Designing a minibinder against a SigE family sigma factor

The target, a SigE family RNA polymerase sigma factor from Nakamurella (possibly a single domain of it): MEFEGFVKAELAGLTRFAGVLAGDRQLAHDVLIDALLVASGRWADIGPMSNPVAYVRRIIVFTFLADYRKTLRRRTTPSSDNGLLDVSRQDGTGQVDNRRLLDGLLRQLPRQQRTAVVLRYYLDYDDTTVAEAMHTSTSSVRSNISRALASLRVTPDILQLKEDFG

The starting design, a minibinder of 65 residues: MSRYFRRAIRLIRRLAAASTLREVLSGLWGRPPTDEEVRYYRRMIEIVAEEDARNGGPSDDDLAA

Folding the sequences together gives this model.
């Protein structure tokens, strides 16, 4: 599959993912463009993969973390958490999986909570790896994840998802 | 014009060749672009393409990033 065809098919989803991760419209856009530039230069290796969209998402996360570490070192506050992307939903008759519903809710979390959850559940990092990526302690990572999960459980949509926790 | 912005414009040009500029911008922003935004990016694509043609391709500064 050519890179341009891949982007045409996946751009809307990648934009939404970057928006969930970054929480700020301008940052999400910058991270997405950088990640696509990296992917374009490596497309000979990425395109033949069994799941190239998952790999491109990893590039988005690595690009975001590079900016996150730079911003955190300068002690920039997360005051831009309201920079959500305005993506219109196309509500089909198909069912939305739990991951997509969670994406919408993650966009409302404070930046550190959102970052910790995305690294833990999208990249499957353990707490130590998340802490290193975020330049914080494992206790802070656990606290951020615990608070994020608690926040998600208080919404009406989360109450319906709890039926699957037997 | 920054080196990053020129690289972004070249990417947008490549993507627009497989679809349309409106579709690419809509996907990047998560909303339809305005007519003014389309005209602006069309103009930027022209400028970068003219620069690349004069230089025999993208400059080393643009590629070194």
């Amino acid at each position: 599959m050519e890179f341009e065809g891949f982007v045409k098919a996946e751009l809307a989803g990648l934009t939404r993912f970057a928006g969930v991760l970054a929480g700020d419209r301008q940052l999400a856009h910058d991270v997405l463009i950088d990640a696509l530039l990296v992917a374009s230069g490596r497309w000979a290796d990425i395109g033949p993969m069994s799941n190239p969209v998952a790999y491109v998402r990893r590039i988005i996360v690595f690009t975001f973390l590079a900016d996150y570490r730079k911003t955190l070192r300068r002690r920039t506050t997360p005051s831009s958490d309201n920079g959500l992307l305005d993506v219109s939903r196309q509500d089909g008759t198909g069912q939305v999986d739990n991951r997509r519903l969670l994406d919408g809710l993650l966009r409302q979390l404070p930046r550190q909570q959102r970052t910790a959850v995305v690294l833990r559940y999208y990249l499957d990092y353990d707490d130590t790896t998340v802490a290193e990526a975020m330049h914080t302690s494992t206790s802070s990572v656990r606290s951020n994840i615990s608070r994020a999960l608690a926040s998600l459980r208080v919404t009406p949509d989360i109450l319906q998802l709890k039926e699957d926790f037997g | 014009m920054s080196r990053y912005f020129r690289r972004a414009i070249r990417l947008i040009r490549r993507l627009a060749a497989a679809s349309t500029l409106r579709e690419v911008l809509s996907g990047l922003w998560g909303r339809p672009p305005t007519d003014e935004e389309v005209r602006y990016y069309r103009r930027m694509i022209e400028i970068v393409a003219e620069e690349d043609a004069r230089n025999g391709g993208p400059s080393d500064d643009d590629l070194a990033a």

The site is a helical surface of the target. It combines hydrophobic residues (F3, V7, L11, L32, I33, L36, L37) with acidic ones (E4, D30, D34), along with K8, T15, H29 and S40. All structures and effects described here come from structure prediction, and no binding was measured.

Every mutation is in the binder, and each variant is compared with the baseline, the best design up to that point. The first baseline is the starting design, which the prediction cannot place on the target with confidence.

1. L11F+E23Y is disfavored by the calculation. It introduces aromatic rings in the binder's first and second helices, replacing a leucine and an acid. Rings offer broad surfaces for burial, but the binder's position stays uncertain, so there are no reliable contacts to explain the result.

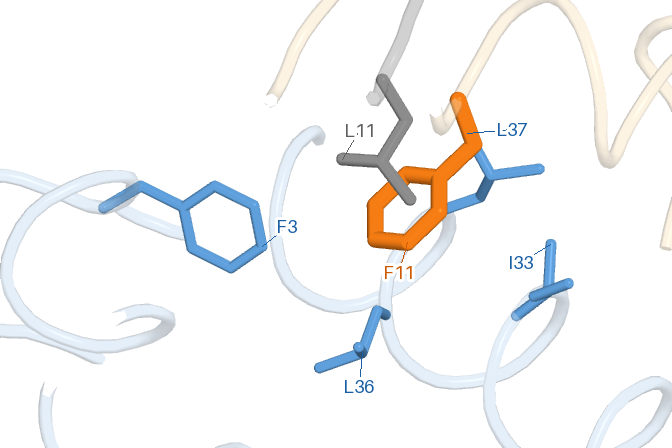
L11F near target F3, I33, L36 and L37, with the old side chain in gray, the new one in orange and target residues in blue. Dashes in these pictures mark polar contacts in a single prediction; only those that persist from model to model count as bonds in the text.

2. E23Q+L28E is predicted to be deleterious. Within the binder's second helix, one negative charge disappears and another takes the place of a leucine. Losing hydrophobic surface could be the cost, though neither design docks clearly enough to tell.

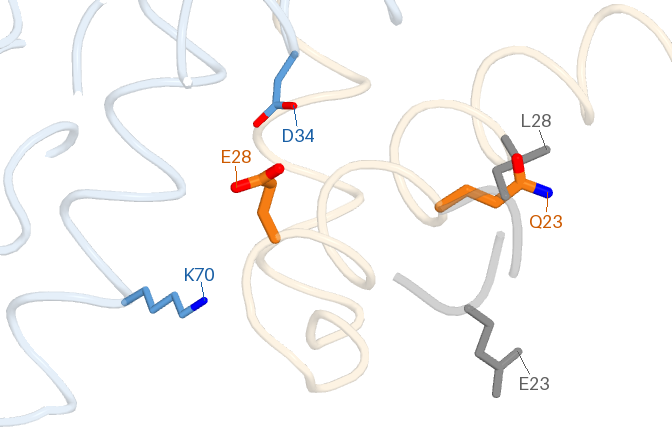
E23Q+L28E near target D34 and K70, with the old binder laid onto the new pose.

3. The calculation disfavors A18N+S19Y, at the end of the binder's first helix and in the following loop. Both small side chains become larger, and asparagine suits a helix less well than alanine. The variant still has no dependable placement on the target.

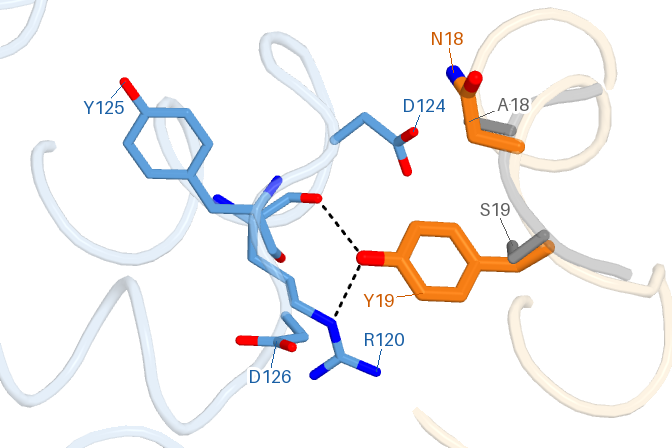
A18N+S19Y near target R120, D124, Y125 and D126, with the old binder overlaid on the new pose.

4. L15I+A18R also has a deleterious predicted effect. The binder's first helix gains a positive charge, and a leucine gives way to its isomer, which branches closer to the backbone. The added charge does not settle the binder on the target, and the cause of the decline is unclear.

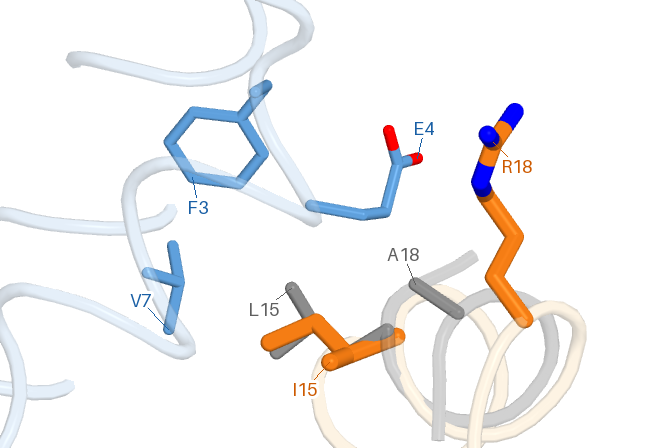
L15I+A18R beside target F3, E4 and V7.

5. A8I+R14E is disfavored by the calculation. It adds hydrophobic bulk to the binder's first helix and reverses one of its charges. A glutamate might be unwelcome near the site's acids, but with no well-defined complex this is only a guess.

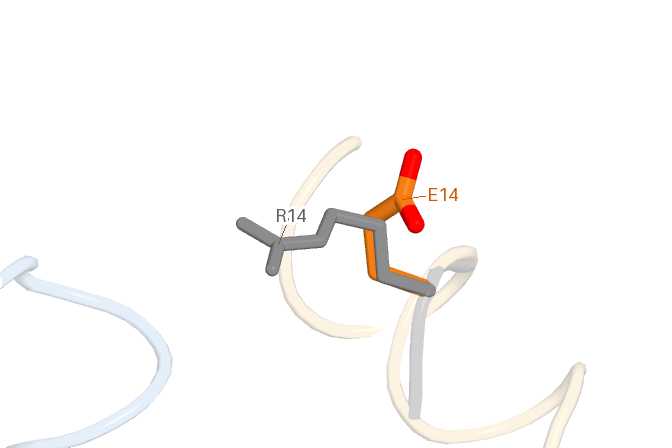
R14E, with the old binder laid onto the new pose and no target residue close enough to draw.

6. For E23Y+L28T, the predicted effect is deleterious. The binder's second helix trades an acid for a ring and a leucine for a small polar residue. Docking remains unresolved, and since variants 1 and 2 also paired their mutations, neither position can be singled out. The starting design stays the baseline.

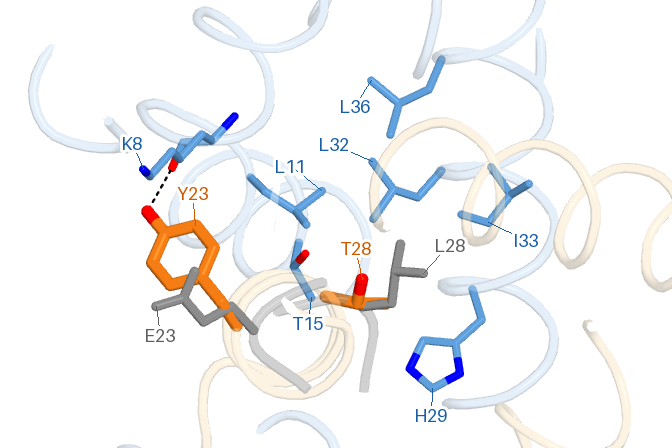
E23Y+L28T with target K8, L11, T15, H29, L32, I33 and L36.

7. Y4R+E36A is strongly favored by the calculation, and the binder now takes up a confident pose. The new R4, early in the first helix, forms salt bridges with target D30 and D34. It also rests against D30 and hydrogen bonds to that residue's backbone. Arginine suits this acidic patch because its long side chain ends in a positive group rich in hydrogen bond donors, whereas tyrosine is uncharged.

The binder's A36, in the third helix, makes no lasting contact with the target. The contacts suggest that R4 is the main contributor, but removing the glutamate also makes the binder more positive, and the two effects are not separated. Both mutations enter the baseline.

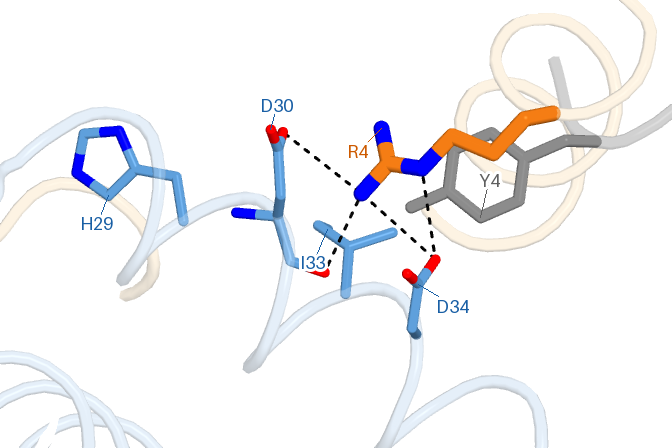
Y4R among target H29, D30, I33 and D34.

8. A18V+W29H is predicted to be beneficial. At the end of the binder's first helix, A18 lay against target E4. V18 keeps that contact with a larger side chain, and its backbone now hydrogen bonds to target K8. In the second helix, the binder's W29 leaned on target H29, which the smaller histidine only grazes.

Elsewhere, the binder's R4 no longer rests against target D30, leaving D34 as its salt bridge partner, and the binder's L15 loses touch with target F3. The helix may be settling a little differently, in a way that suits the E4 and K8 end of the site, but the gain cannot be assigned to either mutation. Both are carried forward.

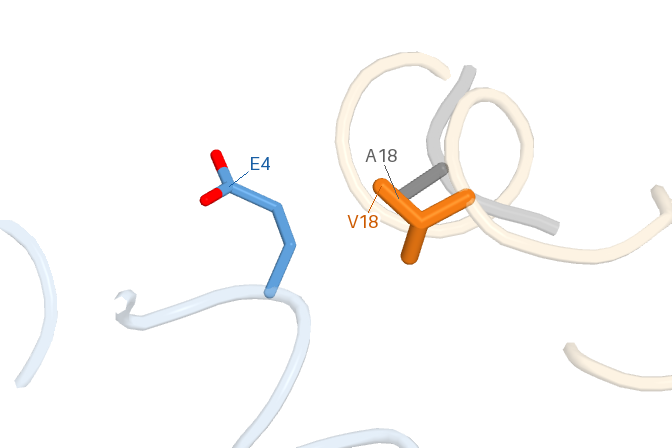
A18V next to target E4.

9. The calculation strongly disfavors L11I+R14K. In the baseline, the binder's L11 nestles against target F3, L36 and L37, while its R14 lies along target E4 and forms a salt bridge with it. The variant has no reliable pose, even though it preserves both hydrophobicity and charge. Shape may matter here: isoleucine carries its bulk nearer the backbone than leucine, and lysine lacks arginine's flat, hydrogen-bonding tip. Either change could be responsible.

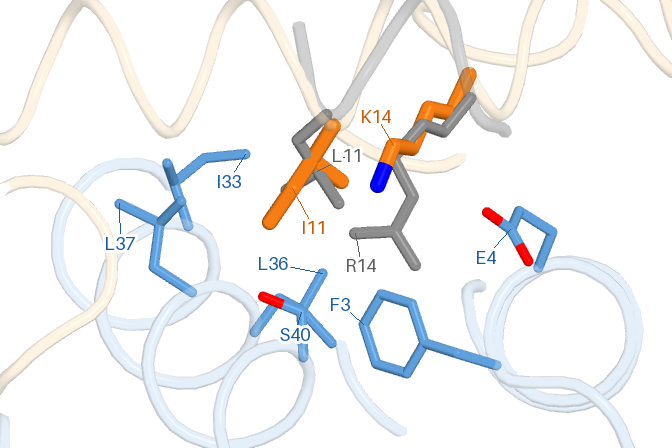
L11I+R14K facing target F3, E4, I33, L36, L37 and S40.

10. R4I+R14Y is predicted to be highly deleterious. It removes the binder arginines that pair with target D34 and E4, and the complex is no longer predicted with confidence. Neither isoleucine nor tyrosine can form a salt bridge, so the first helix plausibly loses its charged anchors on both sides of the hydrophobic patch.

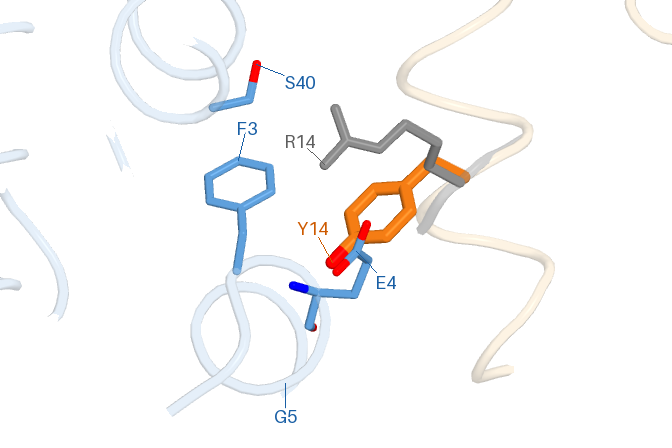
R14Y near target F3, E4, G5 and S40, with the variant laid onto the earlier design's pose.

11. R4L+R14Y is heavily disfavored by the calculation. Leucine is better suited to a helix than isoleucine, but it has no charge to offer target D34 either, and the binder's placement again becomes uncertain. Because this variant shares R14Y with the previous one, it does not reveal how much position 4 matters alone.

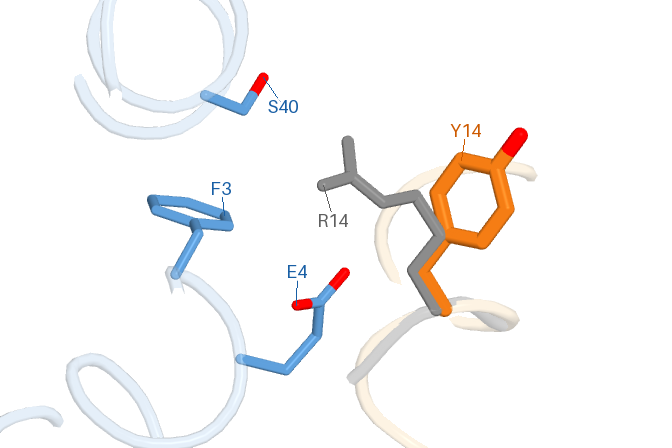
R14Y near target F3, E4 and S40, with the variant overlaid on the earlier pose.

12. The predicted effect of R4K+V18I is deleterious, although the binder stays docked. Its K4 retains the salt bridge to target D34, so lysine can fill that role. The larger I18 touches target E4 and K8 but lacks the backbone hydrogen bond to K8 that V18 made. Meanwhile, the binder's R14 gains a hydrogen bond to target S40.

The extra bulk at position 18 may nudge the helix end away from K8, or lysine may be a poorer partner for D34 than arginine. The contacts do not decide between these explanations.

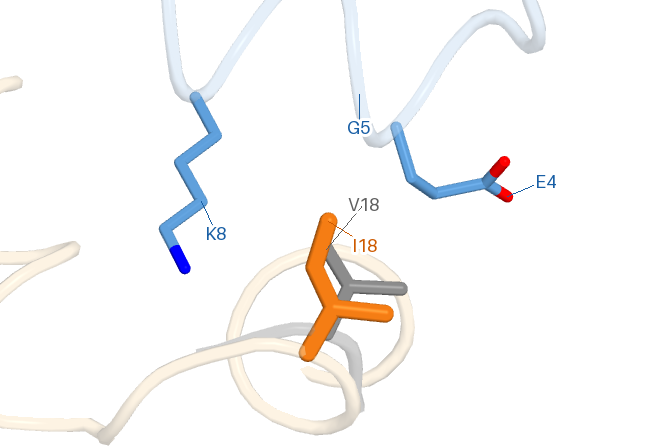
V18I beside target E4, G5 and K8.

13. L11V+R14Y is predicted to be strongly deleterious. Valine is shorter than the binder leucine that reached target F3, L36 and L37, and tyrosine gives up the salt bridge to target E4. No clear pose remains. As in variant 9, a residue branched near the backbone may fit poorly at position 11, but the accompanying loss of R14 could be enough to explain both results.

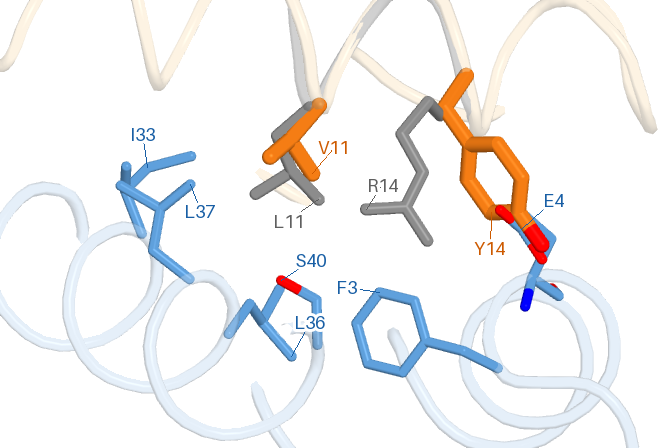
L11V+R14Y near target F3, E4, I33, L36, L37 and S40, with the variant placed on the earlier pose.

14. R14E+L15G is sharply disfavored by the calculation, and the binder loses its defined position. Its R14 paired with target E4, which a glutamate would be expected to repel. Its L15 lay against target E4 and V7, and glycine removes that side chain while making the helix more flexible. Both mutations plausibly harm the same part of the interface.

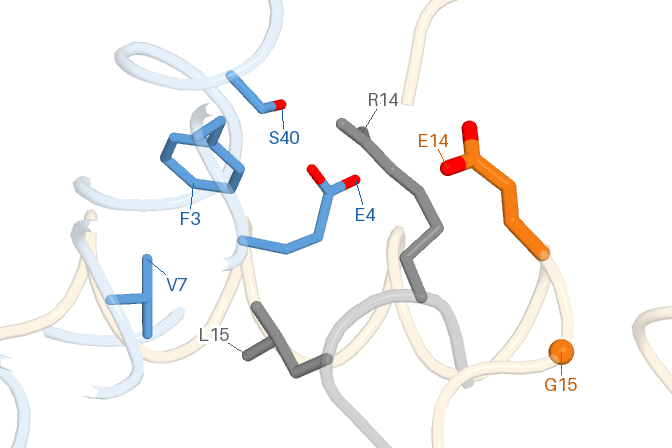
R14E+L15G near target F3, E4, V7 and S40, with the variant laid onto the earlier pose.

15. The calculation predicts R7L+R14P to be severely deleterious. The binder's R7 rested against target L37, a contact that leucine could in principle supply. Proline at position 14, however, removes the charge facing target E4 and tends to break a helix. That makes it the likelier cause of the lost pose, though R7L is not tested separately.

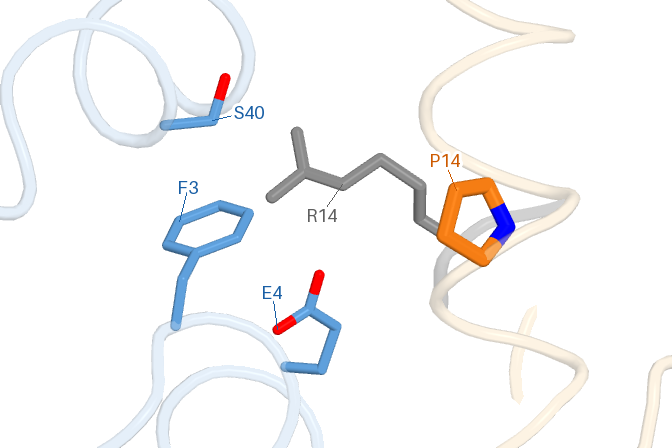
R14P near target F3, E4 and S40, with the variant superimposed on the earlier pose.

16. T20S+P33A is predicted to be neutral. Both positions lie in binder loops, and neither has a persistent contact with the target before or after mutation. This probably explains why trimming a methyl group and replacing a rigid proline make so little difference. The baseline is unchanged.

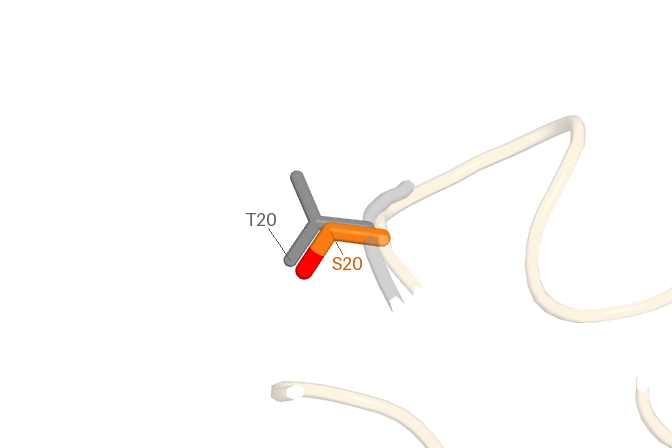
T20S, with no target residue near enough to be drawn.

The best design overall is variant 8, which carries Y4R+A18V+W29H+E36A. It has a confident predicted interface and is strongly favored over the starting design.

Its sequence: MSRRFRRAIRLIRRLAAVSTLREVLSGLHGRPPTDAEVRYYRRMIEIVAEEDARNGGPSDDDLAA

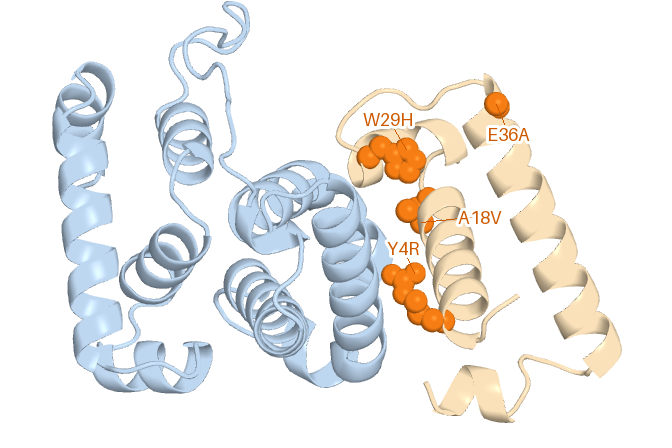
The final complex, with the target in pale blue, the binder in pale orange and the side chains that differ from the start as orange spheres.

For this target, the predictions favor a helix with a hydrophobic middle and positive charges on either side. Binder position 4 calls for a basic residue to meet target D34, with arginine in the best design and lysine also able to form the salt bridge. Position 14 appears to need arginine against target E4. Every variant that replaces it in the docked design loses the pose, although each also carries another mutation.

The modelled packing comes from binder L11 against target F3, L36 and L37, binder L15 against target E4 and V7, and binder R7 against target L37. At the helix end, a compact V18 touches target E4 while its backbone hydrogen bonds to target K8, and the neighboring binder S19 also rests on K8. From the second helix, binder L28 covers target L11, L32 and I33, and the backbone of binder G27 hydrogen bonds to target T15.

With the caution that all mutations came in pairs, the predictions argue against uncharged residues at binder position 4, replacing R14, trading the leucines at 11, 15 and 28 for smaller or differently shaped residues, and enlarging V18. Loop positions 20 and 33 appear to tolerate modest changes.